Side-chain replacements in a minibinder against YunG

A phenylalanine on a strand of the target, Product YunG, marks the site studied here. Around it lie a glycine-rich turn, a loop carrying a proline and several acidic residues, and a short helix. The binder is a 64-residue minibinder that meets this surface with two helices. All structures and changes in binding described here are a model's predictions, not experimental observations.

Target sequence: MEYRFYGWEHADMPPANPRYARVKTPRDLYDLLSGLWCAKTCAPRLRAQWSPEDRTLGQCSITAFLAQDIFGGKVFGILRPGGNFHCYNVVSGRAFDLTSEQFSDCTLDYTENPEQFREVHFAADEKRLRYELLKARLDAALGLG

Starting binder: MMTEEEKYTRKVLRHFVAGAIELIRAYLEAREKTGSEAKQARAERLLRLLFEAHVARLKRGPNQ

Structure prediction before any mutation:
Amino acid sequence: MEYRFYGWEHADMPPANPRYARVKTPRDLYDLLSGLWCAKTCAPRLRAQWSPEDRTLGQCSITAFLAQDIFGGKVFGILRPGGNFHCYNVVSGRAFDLTSEQFSDCTLDYTENPEQFREVHFAADEKRLRYELLKARLDAALGLG
Amino acid sequence: MMTEEEKYTRKVLRHFVAGAIELIRAYLEAREKTGSEAKQARAERLLRLLFEAHVARLKRGPNQ
Repeated sequence: MEYRFYGWEHADMPPANPRYARVKTPRDLYDLLSGLWCAKTCAPRLRAQWSPEDRTLGQCSITAFLAQDIFGGKVFGILRPGGNFHCYNVVSGRAFDLTSEQFSDCTLDYTENPEQFREVHFAADEKRLRYELLKARLDAALGLG
Repeated sequence: MMTEEEKYTRKVLRHFVAGAIELIRAYLEAREKTGSEAKQARAERLLRLLFEAHVARLKRGPNQ
């Protein structure tokens, strides 16, 4: 079985962060996060809709910045009709979007999007705390606590 | 003491400001680097869309 997230075919770059050497590729990160995303890591505005069957819902920014911690590169954002940016990663010129499955019925445009910066996003306490929770859950799963 | 409407308004405005910062950065980066007018125009267009989306959120109110 292949993956379903955008860019999975080329999401094979190694970690740039020695702390996460056991996470060999963004596909491996996706496999780990699939068991770690939860309602508490989901954005509050979407939390009531979150379920194990739609586990990437509301997880995009915290996931993208966590992936950046591991693989480096840049985070970009697609402006959605409601005014939120949907975040994804570009590493070594290759884009991947670990949380794209929440948009199963539409095609996202991964070109010419503005870069996103964590200091701007984490000015919102709820987002920073959700990122810290997801990171702690990942660290625990990897025995890095 | 802030009302629920005041809390909602502040949240929407903070989200708008965060998005605007990113788009202004994108505009300035495009201007500074290769001088790409297309990237500058895209950032301007996205800023207008961001503004209109947040105005709509304020008009709908907190419970959509």

Candidate 1. Glycine goes in place of Leu50, which sits in the binder's second helix and packs against the target's Leu79 and Gly83. The candidate scores below the starting design, which remains the running best. No reliable binding pose emerges. Glycine probably costs both a nonpolar contact and some helix stability.

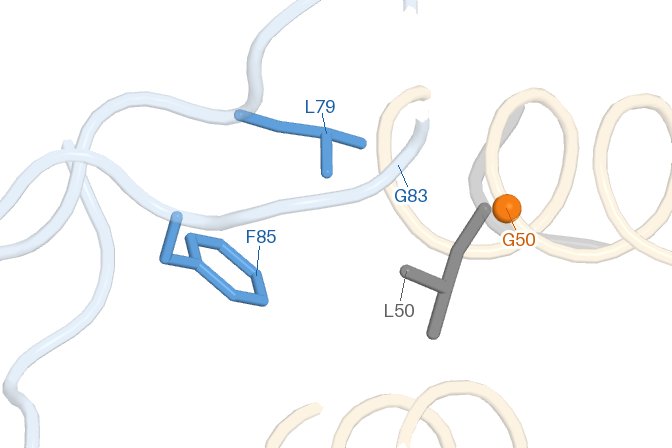
Glycine in place of Leu50, overlaid on the earlier pose near target Leu79, Gly83 and Phe85, with the old side chain gray, the new residue orange and the target's residues blue. In every panel, a dashed line is a polar contact in that particular model; some don't hold up in repeat predictions, and the text doesn't count them.

Candidate 2. Asparagine takes the place of His54, one turn further along the second helix, where the histidine rests on the target's Gly83. This ranks worse than the running best, and the model cannot place the binder with confidence. A glycine leaves the target's backbone exposed, and a flat ring may cover it better than a shorter amide does.

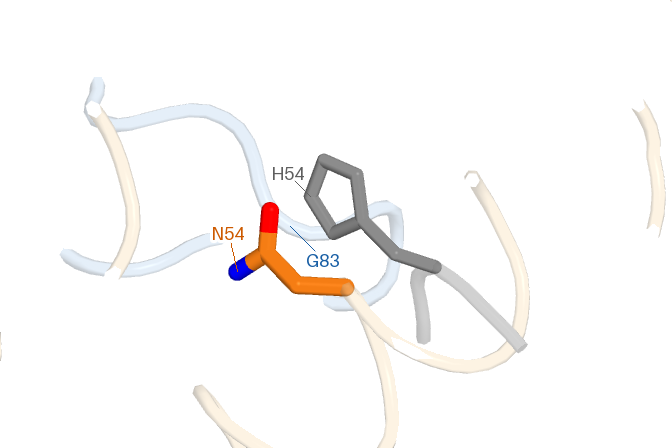
Asparagine in place of His54, beside target Gly83.

Candidate 3. Next is glutamate in place of Lys11, a first-helix residue with no steady target contact. The predicted effect is positive, and this candidate becomes the running best. The new glutamate lies near the target's Glu126, a pairing of like charges that would ordinarily be unfavorable, so the contacts do not explain the gain.

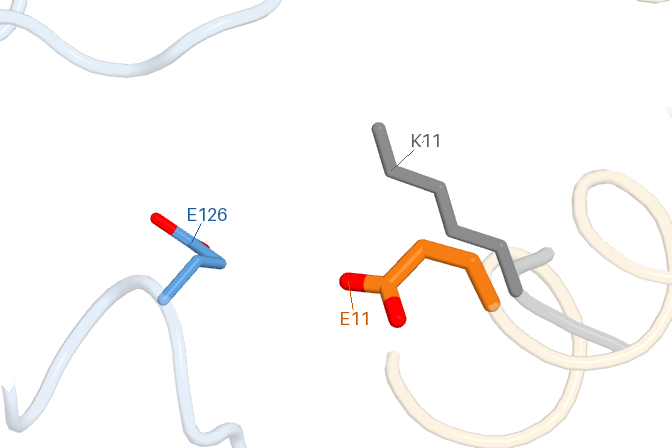
Glutamate in place of Lys11, with target Glu126.

Candidate 4. Phenylalanine is tried in place of Leu50, the binder's contact with target Leu79 and Gly83. It scores below the running best. The ring keeps those partners and also reaches the target's Phe85. Elsewhere, binder Arg14 packs on Ala124, Lys39 packs on Glu112, Arg42 hydrogen-bonds to Asn113, and Glu29 no longer sits near the like-charged Glu115. These apparent gains do not account for the result. Since glycine also fares worse, the position seems to suit a leucine's size and shape.

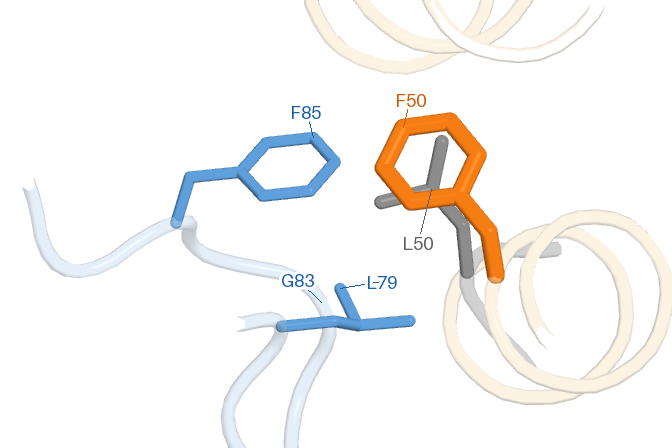
Phenylalanine in place of Leu50, with target Leu79, Gly83 and Phe85.

Candidate 5. This one has tyrosine in place of Leu46, a second-helix residue that packs against the target's Leu79. It is predicted to destabilize the complex strongly, and no dependable pose is found. A long, rigid ring with a polar tip may not fit where leucine meets leucine.

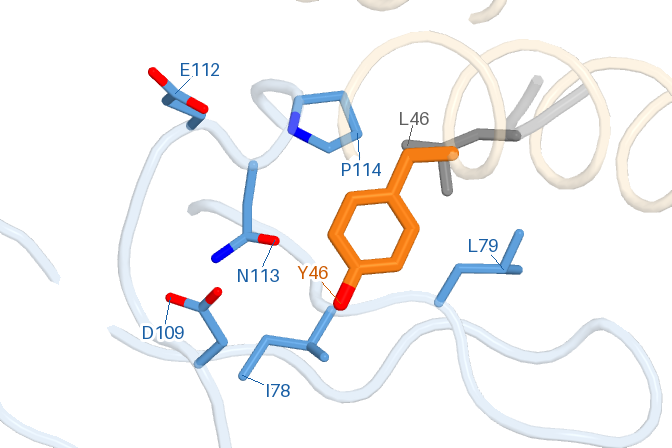
Tyrosine in place of Leu46, among target Ile78, Leu79, Asp109, Glu112, Asn113 and Pro114.

Candidate 6. The same Leu46, partner of target Leu79, gives way to valine. The candidate ranks far worse than the running best, again without a trustworthy pose. Valine is nonpolar but shorter, and its branching next to the backbone suits helices less well. With both a larger and a smaller residue scoring poorly, the position appears to need a close fit.

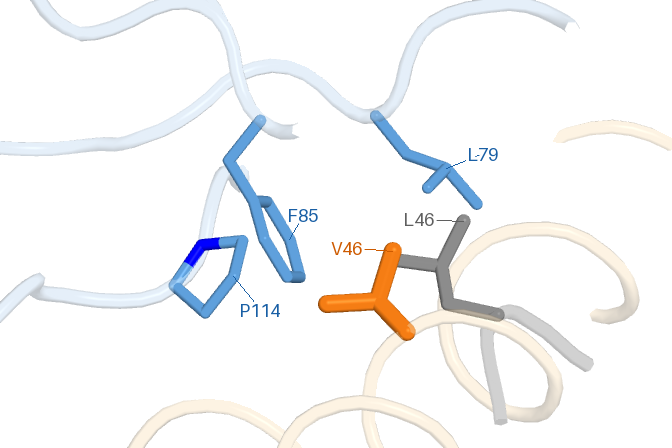
Valine in place of Leu46, with target Leu79, Phe85 and Pro114.

Candidate 7. Tyrosine goes in place of Ala43, which lies in the second helix and makes no lasting contact with the target. The predicted effect is large and positive, and the tyrosine joins Glu11 in the running best. It packs against the target's Glu112 and Pro114 and hydrogen-bonds to the backbone of Glu112, while binder Lys39 also comes to rest on Glu112. The long side chain likely spans a gap that alanine leaves open and fastens the helix to this loop.

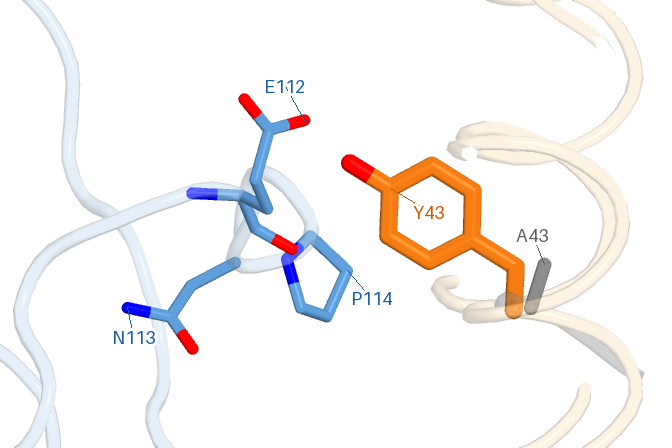
Tyrosine in place of Ala43, with target Glu112, Asn113 and Pro114.

Candidate 8. Serine takes the place of Val17, a first-helix residue that does not steadily touch the target. This scores far below the running best, and the binder's placement becomes uncertain. No lost target contact explains the drop. The valine may support the binder's own fold in a way that a small polar residue cannot.

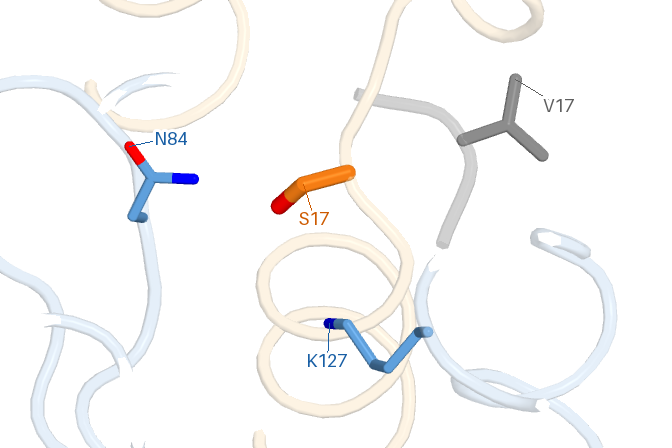
Serine in place of Val17, overlaid on the earlier pose near target Asn84 and Lys127.

Candidate 9. Here glycine stands in place of Leu23, which reaches from the first helix to the target's Phe85 and Pro114. The predicted effect is strongly negative, with no convincing pose. Removing the side chain probably leaves a cavity beside these nonpolar rings, and glycine may also loosen the helix.

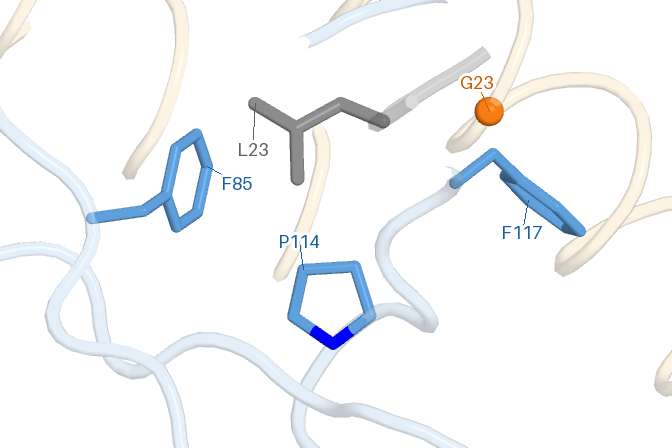
Glycine in place of Leu23, overlaid on the earlier pose near target Phe85, Pro114 and Phe117.

Candidate 10. Phenylalanine goes in place of Glu22 in the first helix. The glutamate packs on the target's Gln116 and Val120 and hydrogen-bonds to Gln116 and to the backbone of Phe117. The replacement is predicted to stabilize the complex and is carried forward with Glu11 and Tyr43. The ring gives up the hydrogen bonds but nestles among target Phe85, Gln116, Phe117, Val120 and His121, while binder Tyr43 loses touch with Pro114. This patch is largely aromatic and nonpolar, so covering it with a ring is plausibly worth more than the bonds of a partly buried charge.

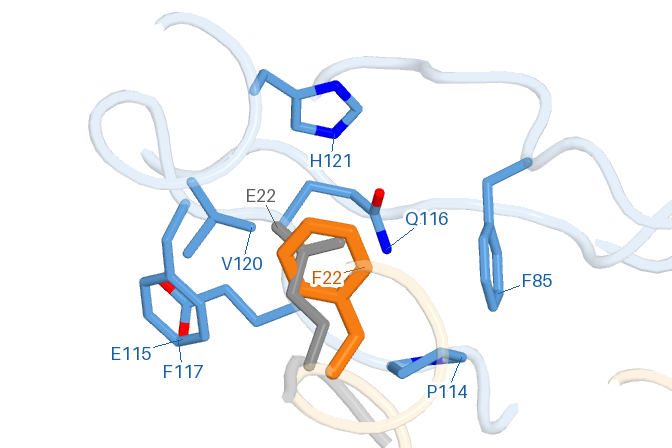
Phenylalanine in place of Glu22, with target Phe85, Gln116, Phe117, Val120 and His121 among the surrounding residues.

Candidate 11. Phenylalanine in place of Tyr43 removes only the hydroxyl from a residue that packs on the target's Glu112 and hydrogen-bonds to its backbone. The candidate ranks worse, so tyrosine stays. The phenylalanine holds no steady target contact, although binder Arg42 gains a salt bridge to Glu112 and Ala53 packs on Gly82. The hydroxyl's hydrogen bond seems to be what keeps the ring against the loop.

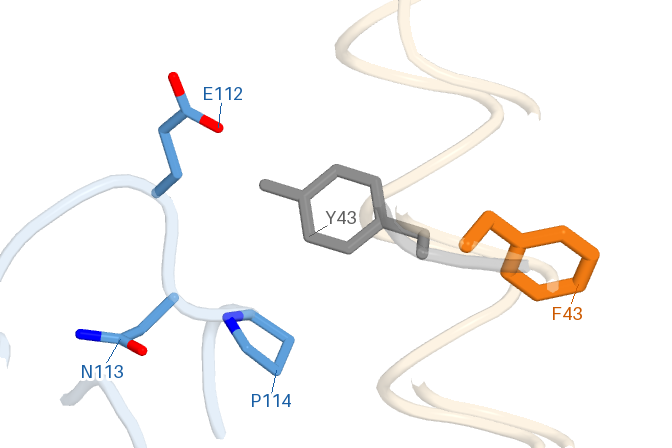
Phenylalanine in place of Tyr43, with target Glu112, Asn113 and Pro114.

Candidate 12. Leucine takes the place of Ala30, late in the first helix and without a steady target partner. It scores below the running best. The leucine finds no partner either, but binder Tyr43 shifts its packing from the target's Glu112 to Asn113 and Pro114. The added bulk may act indirectly, by nudging the tyrosine out of position.

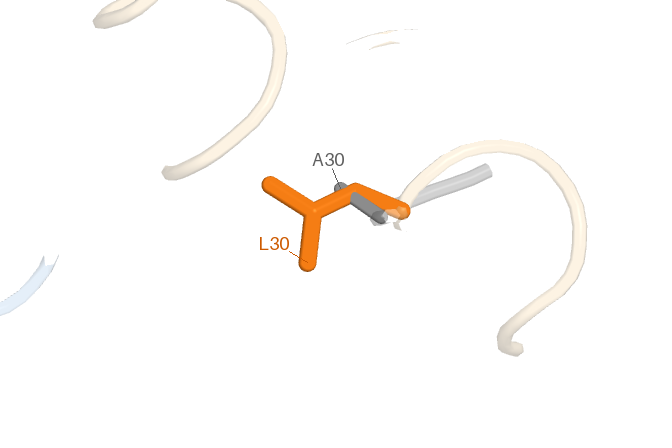
Leucine in place of Ala30, with no target residue near enough to be drawn.

Candidate 13. Isoleucine is tried in place of Thr9, early in the first helix and clear of the target. The ranking is essentially unchanged, and the running best keeps threonine. Isoleucine also stays out of the interface, which probably explains why the change in polarity matters little.

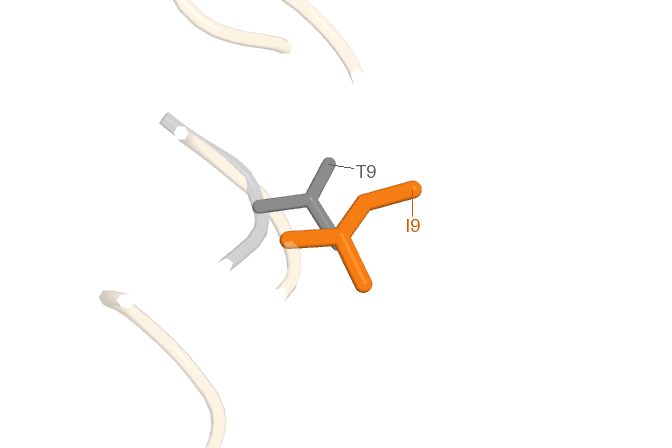
Isoleucine in place of Thr9, with no target residue within drawing range.

Candidate 14. Lysine goes in place of Arg42, a second-helix residue that packs on the target's Glu112 and hydrogen-bonds to the backbone of Thr111 and Glu112. The candidate scores about level with the running best and is not adopted. Lysine reproduces these contacts, though binder Lys39 loses its salt bridge to Glu112. Either long, positively charged side chain appears able to serve the loop's backbone carbonyls.

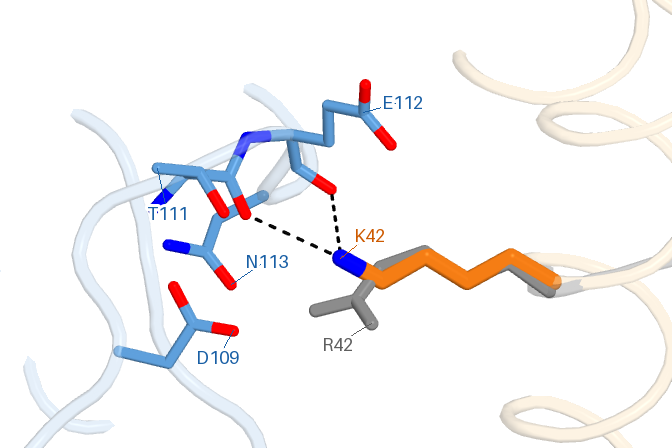
Lysine in place of Arg42, with target Asp109, Thr111, Glu112 and Asn113.

Candidate 15. Phenylalanine takes the place of Gly19, a first-helix residue that only grazes the target's Phe85. The complex is predicted to be greatly destabilized. The ring presses against target Asn84, Phe85 and His121, but the added contact likely reflects crowding. The helix passes close to the target here, and a bulky side chain may keep its neighbors from seating properly.

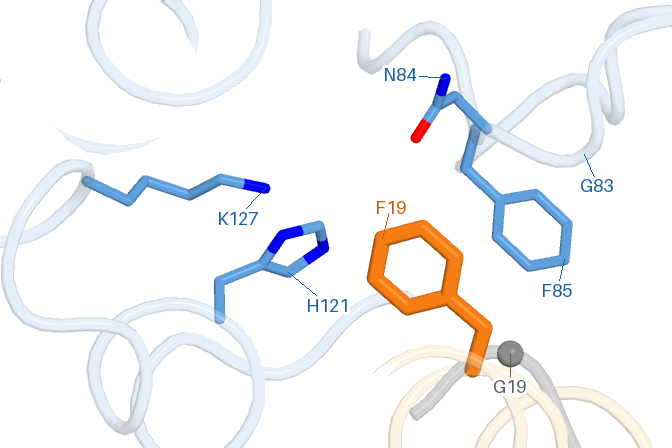
Phenylalanine in place of Gly19, with target Gly83, Asn84, Phe85, His121 and Lys127.

Candidate 16. Methionine goes in place of Ala18, which lightly brushes the target's Val120 from the first helix. The predicted effect is neutral, and alanine is retained. Methionine packs on target Val120 and His121, but the gain may be offset by the cost of holding a flexible side chain still.

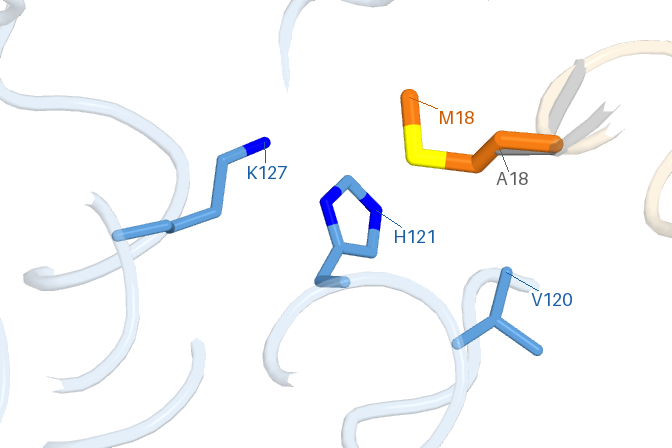
Methionine in place of Ala18, with target Val120, His121 and Lys127.

The best design overall is candidate 10, with glutamate in place of Lys11, phenylalanine in place of Glu22 and tyrosine in place of Ala43. It ranks far better than the starting design, and its interface is predicted with confidence.

Final binder: MMTEEEKYTREVLRHFVAGAIFLIRAYLEAREKTGSEAKQARYERLLRLLFEAHVARLKRGPNQ

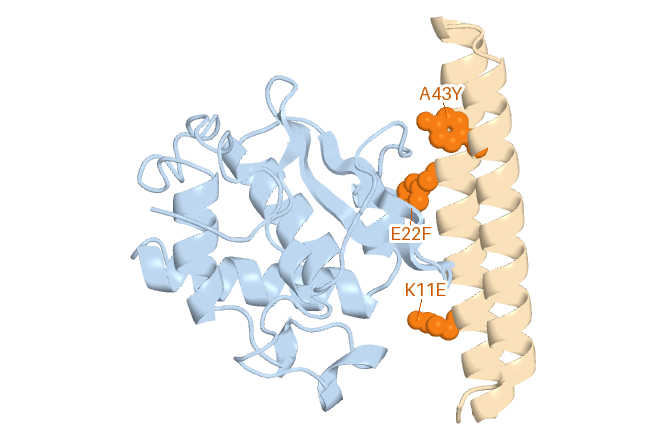
The whole final complex, with the target pale blue, the binder pale orange and the side chains that differ from the start as orange spheres.

Against this target, the predictions favor a nonpolar center with hydrogen bonds at its edges. On the binder's first helix, that means an aromatic ring at position 22 for the patch around target Phe85, Phe117, Val120 and His121, and leucine at 23 against Phe85 and Pro114. Binder Ile21, Arg25 and Ala26 add packing alongside. On the second helix, leucines at 46 and 50 suit the target's Leu79, and histidine at 54 covers Gly83, with Arg57 bonding to Asn84 and the backbone of Gly82.

At the target's loop around Glu112, the predictions favor side chains that can hydrogen-bond to the backbone: tyrosine at binder position 43, hydroxyl included, and arginine or lysine at 42. Binder Lys39 supplies a salt bridge there. Glutamate at 11 and valine at 17 are also preferred, for reasons the contacts leave open. The changes to avoid are added bulk at Gly19 or Ala30, removal of the Leu23 side chain, and larger or smaller residues in place of Leu46 and Leu50, even when a larger one touches more of the target.